Client: The target is a bacterial RNase H type-1 domain-containing protein: MPKKIIIFTDGGARGNPGPAGLGVYIEDAETGKVLKRHSRFLGQTTNNQAEWRAVVDALEHAKELGAEEVELRSDSELVIKQLNREYKVKNKDLQPHFVRAWNLSLDFKKVTYRHVPRERNKEADRLVNEAIDRHLDAGRG

The starting minibinder is: SEEEEEVEEELERIESELEFAEMLLEELEEPESVEEAKSGLKKLERLEEQLKEKYGKNKKFRGIFRRIRRAIKKNFSVIKNM

The predicted pose of the binder on its target:
Amino acid sequence: MPKKIIIFTDGGARGNPGPAGLGVYIEDAETGKVLKRHSRFLGQTTNNQAEWRAVVDALEHAKELGAEEVELRSDSELVIKQLNREYKVKNKDLQPHFVRAWNLSLDFKKVTYRHVPRERNKEADRLVNEAIDRHLDAGRG
Amino acid sequence: SEEEEEVEEELERIESELEFAEMLLEELEEPESVEEAKSGLKKLERLEEQLKEKYGKNKKFRGIFRRIRRAIKKNFSVIKNM
């Protein structure tokens, strides 16, 4: 079981709202080994919904991996500041995700939320696009 | 000014912390089972610890701390009545 993991999350929609997906990319912090590549199609929703659902999915997978420490990275400065409780989550539809993320965080010895530039979040972004593209291609049938 | 921006940022943080605490309390104040009460007690104690570290002497948090302690008593009462 990994002691510490680094997670990259991304969520996005094509349109706001629009077809949306999330991506979660997990590495072992010590070895750099990729532990998880996860993507999910979300249906029709907003960018913010997708970003928050990516955070929740990421923490759920971190729990499954049995990690002791989690560093979660996102290119959404807003979501990171909300996770760090520096900004309010004013949208009531997003508040359940925020509460869920906090509840999940209690299972770890340490959780850190960090903003990263988009250039350093490419793997999660690719997973978002894969989820959306896969669904749209299948739906054309 | 920079001083006004810093005050506004701190007030936003305090309001965010209060709102978050209220959201959790709404879920945890009225457990419906012993299992919920045991889980809720742990969560309420962690919330109290986190807030006391930064805001234990902050007057804006007095109501929240009182409400947390009442919720702890309610959850503990459900556990003991089984």
């Amino acid at each position: 079981m990994p002691k510490k993991i680094i997670i990259f999350t991304d969520g996005g929609a094509r349109g706001n709202p629009g077809p949306a997906g999330l991506g979660v990319y997990i590495e072992d912090a010590e070895t750099g080994k990729v532990l998880k590549r996860h993507s999910r199609f979300l249906g029709q929703t907003t960018n913010n919904q997708a970003e928050w659902r990516a955070v929740v999915d990421a923490l759920e997978h971190a729990k499954e991996l049995g990690a002791e420490e989690v560093e979660l990275r996102s290119d959404s400065e807003l979501v990171i500041k909300q996770l760090n409780r520096e900004y309010k989550v004013k949208n009531k539809d997003l508040q359940p995700h925020f509460v869920r993320a906090w509840n999940l965080s209690l299972d770890f010895k340490k959780v850190t939320y960090r903003h990263v530039p988009r250039e350093r979040n490419k793997e999660a972004d690719r997973l978002v696009n894969e989820a959306i593209d896969r669904h749209l291609d299948a739906g054309r049938g | 000014s920079e001083e006004e921006e810093e005050v506004e940022e701190e007030l936003e943080r305090i309001e965010s912390e209060l709102e978050f605490a209220e959201m959790l309390l709404e879920e945890l104040e009225e457990p419906e089972s012993v299992e919920e009460a045991k889980s809720g007690l742990k969560k309420l104690e962690r919330l109290e610890e986190q807030l006391k570290e930064k805001y234990g002497k902050n007057k804006k948090f007095r109501g929240i701390f009182r409400r947390i302690r009442r919720a702890i008593k309610k959850n503990f009462s459900v556990i003991k009545n089984m």

Consultant: The structures and binding outcomes here are all predictions, with no measurements behind them.

Client: What does the binder change S16F do? S16 touches target K88 and hydrogen-bonds to the target backbone at Y87 and K88.

Consultant: It outperforms the start in silico and becomes the incumbent, the design to build on. F16 rests against target K88 and V89, probably trading hydrogen bonds for useful nonpolar contact. The binder shifts, bringing its E27 to target N103.

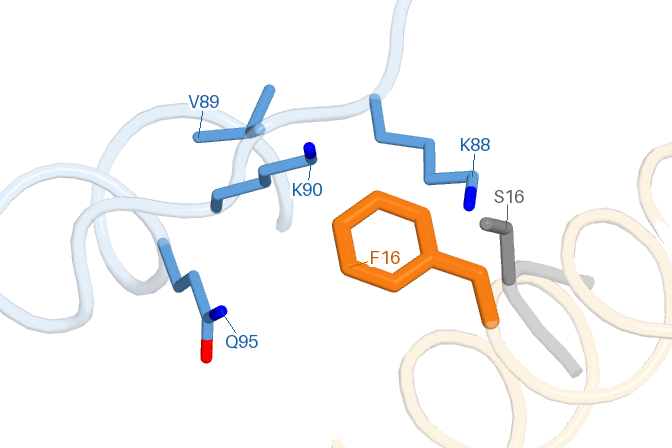
S16F near target K88, V89 and Q95, with the old binder overlaid on the new pose: old side chain gray, new orange, target residues blue. Here and below, any dashes link polar atoms that lie close in one sampled model; the text counts only contacts that most of the models share.

Client: And E27Q? That glutamate hydrogen-bonds to target N103.

Consultant: A large predicted loss. The candidate has no reliable placement on the target, so contacts cannot explain it; glutamine can also form hydrogen bonds.

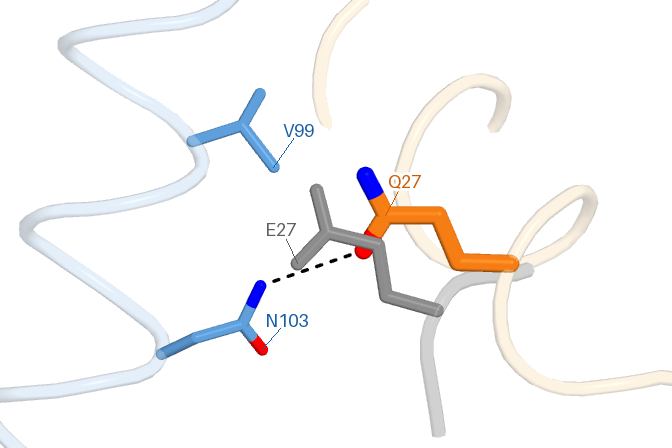
E27Q beside target V99 and N103.

Client: What about K43Y? K43 forms a salt bridge with target D107, hydrogen-bonds to N103, touches L106 and sits near the target's like-charged K63.

Consultant: It is expected to be a much weaker binder, and no dependable complex emerges. Losing the charge pairing with target D107 may be responsible, as may the ring's bulk.

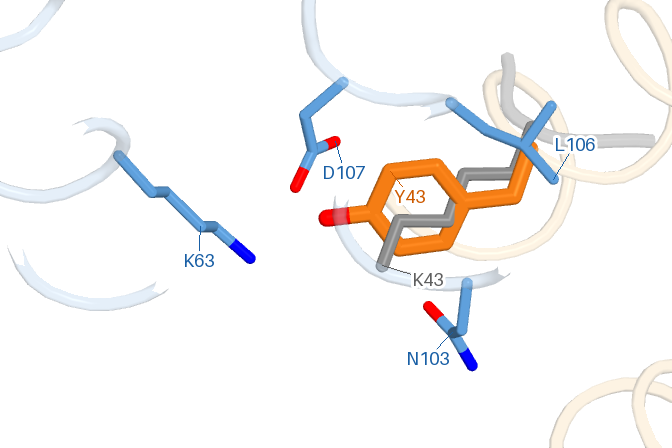
K43Y overlaid on the earlier pose, with target K63, N103, L106 and D107.

Client: K54, on the binder's second helix, has no lasting target contact. How does K54R fare?

Consultant: It brings a predicted gain and joins S16F in the incumbent. R54 lies against target R85, and binder E17 gains contact with target W102. Arginines can stack despite their like charges, which might help here.

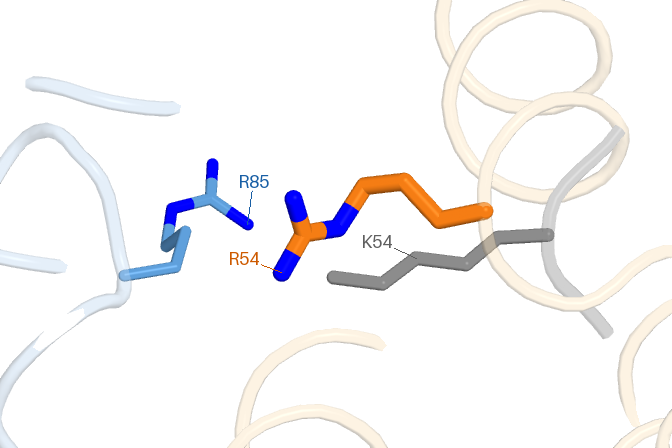
K54R with target R85.

Client: On the first helix, L24 touches target W102, N103 and L106. What happens with L24F?

Consultant: It underperforms badly in silico. F24 reaches target V99 instead of L106, while binder F20 loses target Q95 and F98. The larger ring probably disturbs neighboring packing.

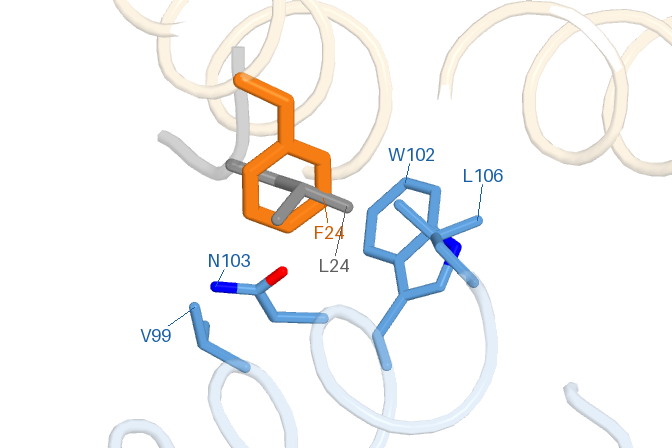
L24F among target V99, W102, N103 and L106.

Client: Suppose E12D and Q50D come together? E12 forms a salt bridge with target K88, and Q50 hydrogen-bonds to target W102.

Consultant: The predicted loss is large. D12 keeps its bridge, but D50 only grazes target R85 and W102. The missing hydrogen bond is a suspect, though neither change is isolated.

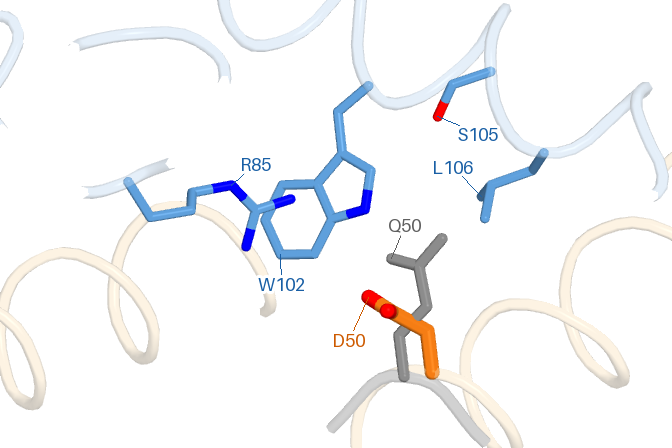
Q50D near target R85, W102 and L106.

Client: How about A21V with S39Y? A21 sits against target W102, while S39 just brushes target D107.

Consultant: That candidate is expected to be a weaker binder. V21 still meets target W102, Y39 skims target K63 and D107, and binder F16 leaves target K88 and V89. Added bulk at either position may displace the binder.

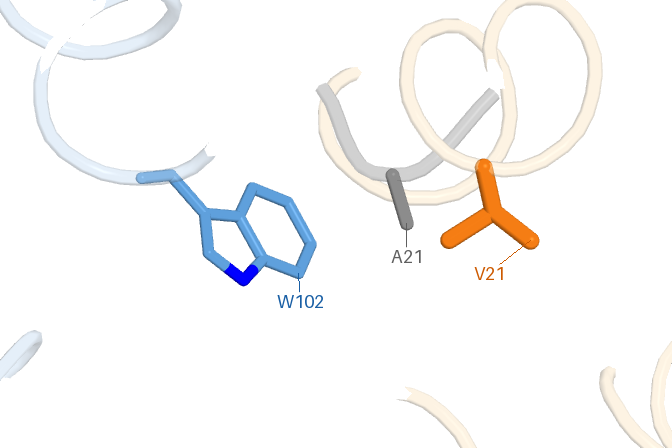
A21V beside target W102.

Client: E17 touches target W102 and forms a salt bridge with R85. What does E17Q give?

Consultant: A steep predicted loss, with no trustworthy pose. The charge is gone, but that alone does not establish the cause.

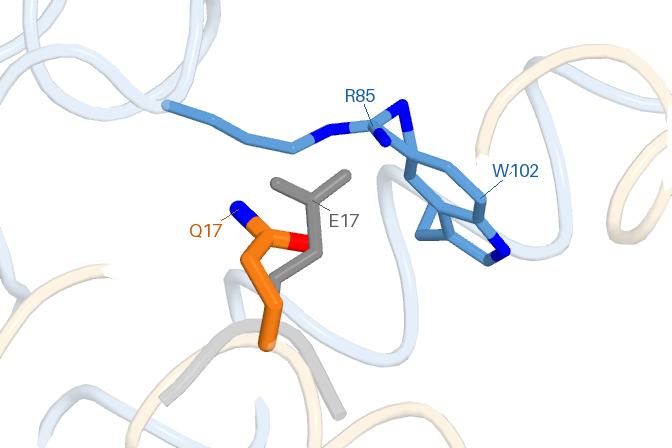
E17Q with target R85 and W102.

Client: And E12W plus F20R? E12 pairs with target K88, and F20 nestles among target Q95, F98, V99 and W102.

Consultant: This pair heavily underperforms the incumbent in silico and finds no convincing placement. A charge in that largely nonpolar patch is plausibly costly, although E12W could contribute too.

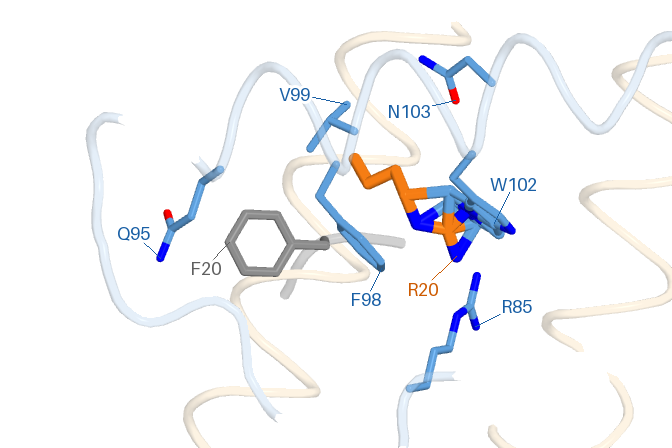
F20R near target Q95, F98, V99 and W102.

Client: What if E17V replaces the glutamate that meets target R85 and W102?

Consultant: Predicted binding is essentially unchanged, and the incumbent stays. V17 still touches target R85, though binder E12 loses its bridge to target K88. Apparently position 17 can do without a charge, leaving the glutamine result unexplained.

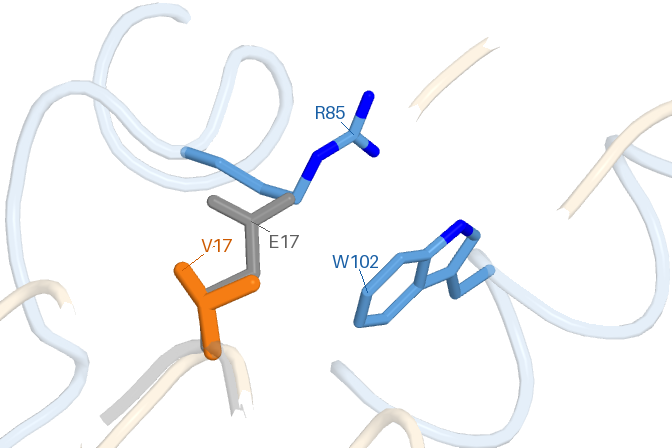
E17V beside target R85 and W102.

Client: L28 makes only glancing contact with target N103 and L106. How does L28S do?

Consultant: A far weaker binder is expected. S28 has no persistent target contact, and other contacts rearrange, with binder F20 losing target Q95. Leucine may support the binder's own helices better than serine does.

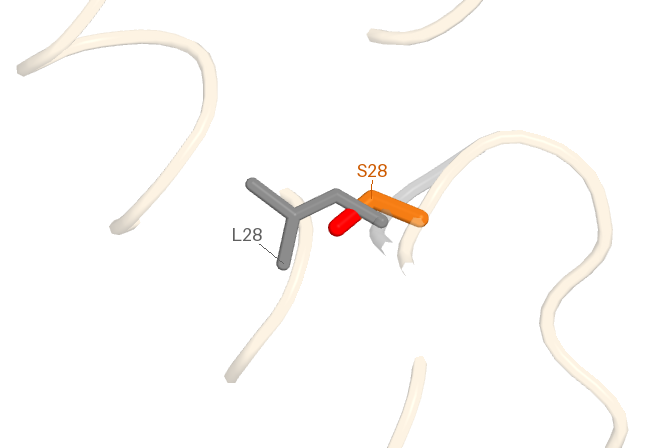
L28S, with the old binder overlaid on the new pose and no target residue near enough to draw.

Client: What of E27D, at the hydrogen bond to target N103?

Consultant: It underperforms in silico. D27 hardly reaches target N103, presumably because aspartate is one carbon shorter.

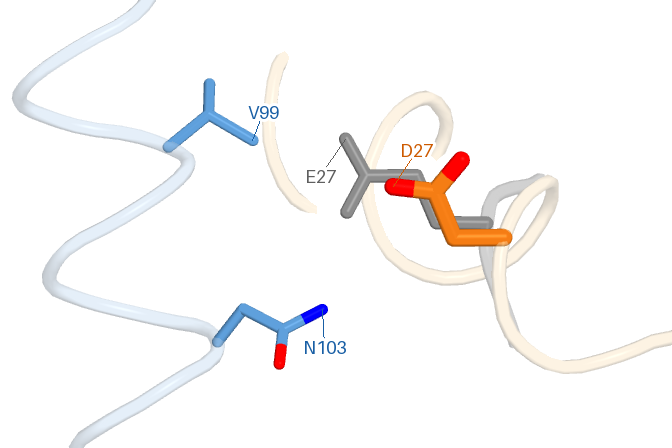
E27D near target V99 and N103.

Client: And Q50L, where glutamine hydrogen-bonds to target W102?

Consultant: That is a predicted loss. L50 merely brushes target L106, and binder E17 loses target W102. Both replacements at position 50 drop the hydrogen bond, suggesting that it matters.

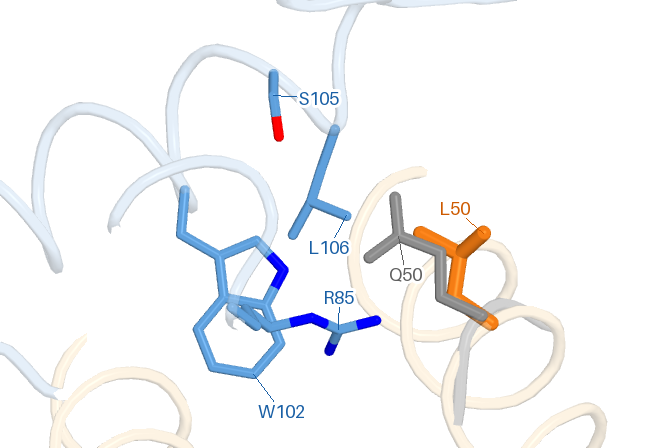
Q50L with target R85, W102 and L106.

Client: How does E17G fare, given the glutamate's contacts with target R85 and W102?

Consultant: It underperforms sharply in silico. G17 holds no steady contact with the target. Since valine is tolerated, lost packing or glycine's tendency to loosen helices seems likelier than lost charge.

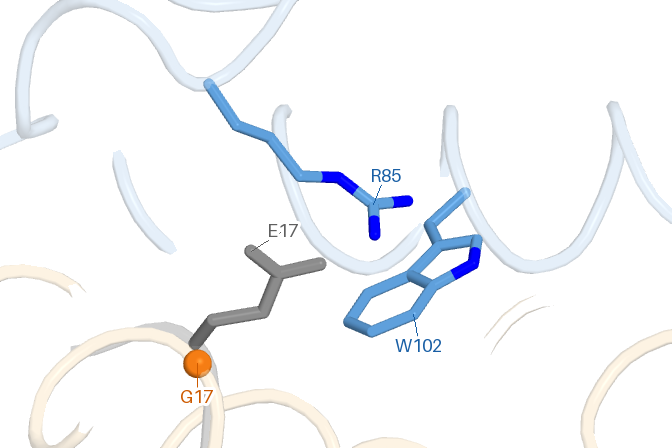
E17G near target R85 and W102.

Client: What about F20I with E27Q? F20 contacts target Q95, F98, V99 and W102, and E27 hydrogen-bonds to target N103.

Consultant: Together they outperform the incumbent in silico, and both are carried forward. Each keeps those contacts, while binder F16 gains target Q95. E27Q alone is a large predicted loss in an earlier background, so its effect seems to depend on context, perhaps the smaller side chain at position 20.

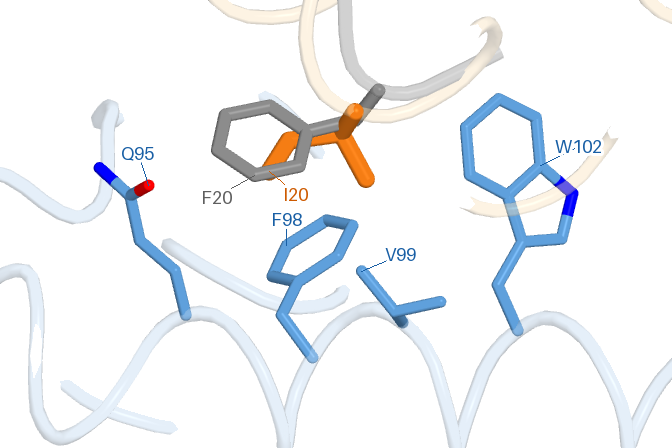
F20I among target Q95, F98, V99 and W102.

Client: R46 lies against target L106 and hydrogen-bonds to the target backbone at L106, D107 and F108. What does R46G do?

Consultant: The candidate is expected to be a weaker binder. G46 scarcely touches target L106. Arginine probably anchors the exposed backbone carbonyls where that target helix ends, which glycine cannot do.

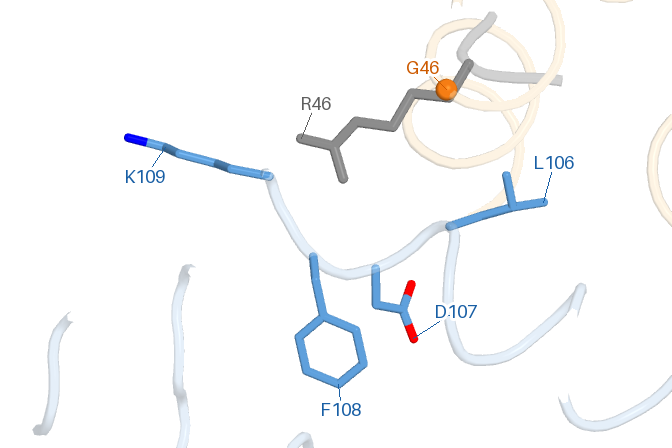
R46G with target L106, D107, F108 and K109.

Client: And I20M? I20 sits among target Q95, F98, V99 and W102.

Consultant: A predicted gain makes this the incumbent. M20 touches the same residues, so the contacts do not explain the difference; flexible methionine may simply fit more closely.

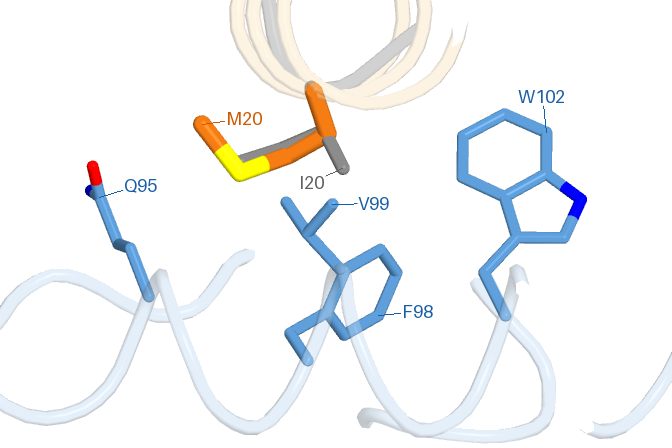
I20M among target Q95, F98, V99 and W102.

Client: Which design comes out best overall?

Consultant: The one carrying S16F, F20M, E27Q and K54R. Its interface is confidently modelled, and it is expected to be a much stronger binder than the start: SEEEEEVEEELERIEFELEMAEMLLEQLEEPESVEEAKSGLKKLERLEEQLKERYGKNKKFRGIFRRIRRAIKKNFSVIKNM

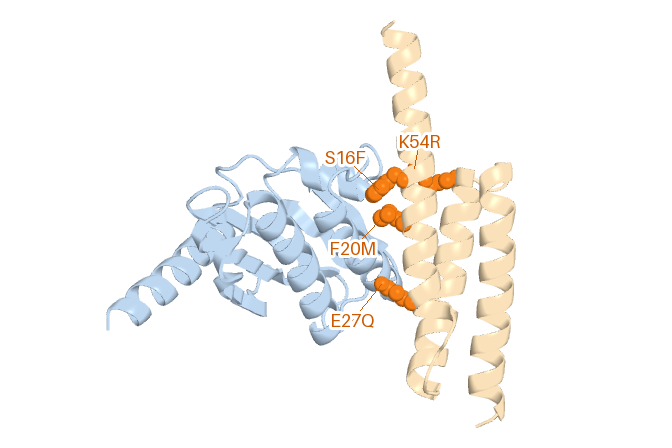
The whole final complex, target pale blue and binder pale orange, with side chains that differ from the start as orange spheres.

Client: So what does this target want from a binder?

Consultant: The predictions favor nonpolar cover over target V89, F98, V99 and W102. The binder supplies it with phenylalanine at 16, methionine at 20 and leucine at 24, supported by A21, M23, L47 and L51.

Around that core, they favor polar side chains long enough to reach their partners: binder Q27 to target N103, binder Q50 to target W102, binder K43 to target D107, and binder R46 to the target backbone. Facing target R85, position 17 accepts glutamate or valine. Arginine is favored at 54, although its target contact does not persist in the final complex.

They argue against aromatic rings at 24 or 43, glycine at 17 or 46, glutamine at 17, aspartate at 27, leucine at 50 and, less certainly, arginine at 20. They also favor keeping binder L28, however little of the target it touches.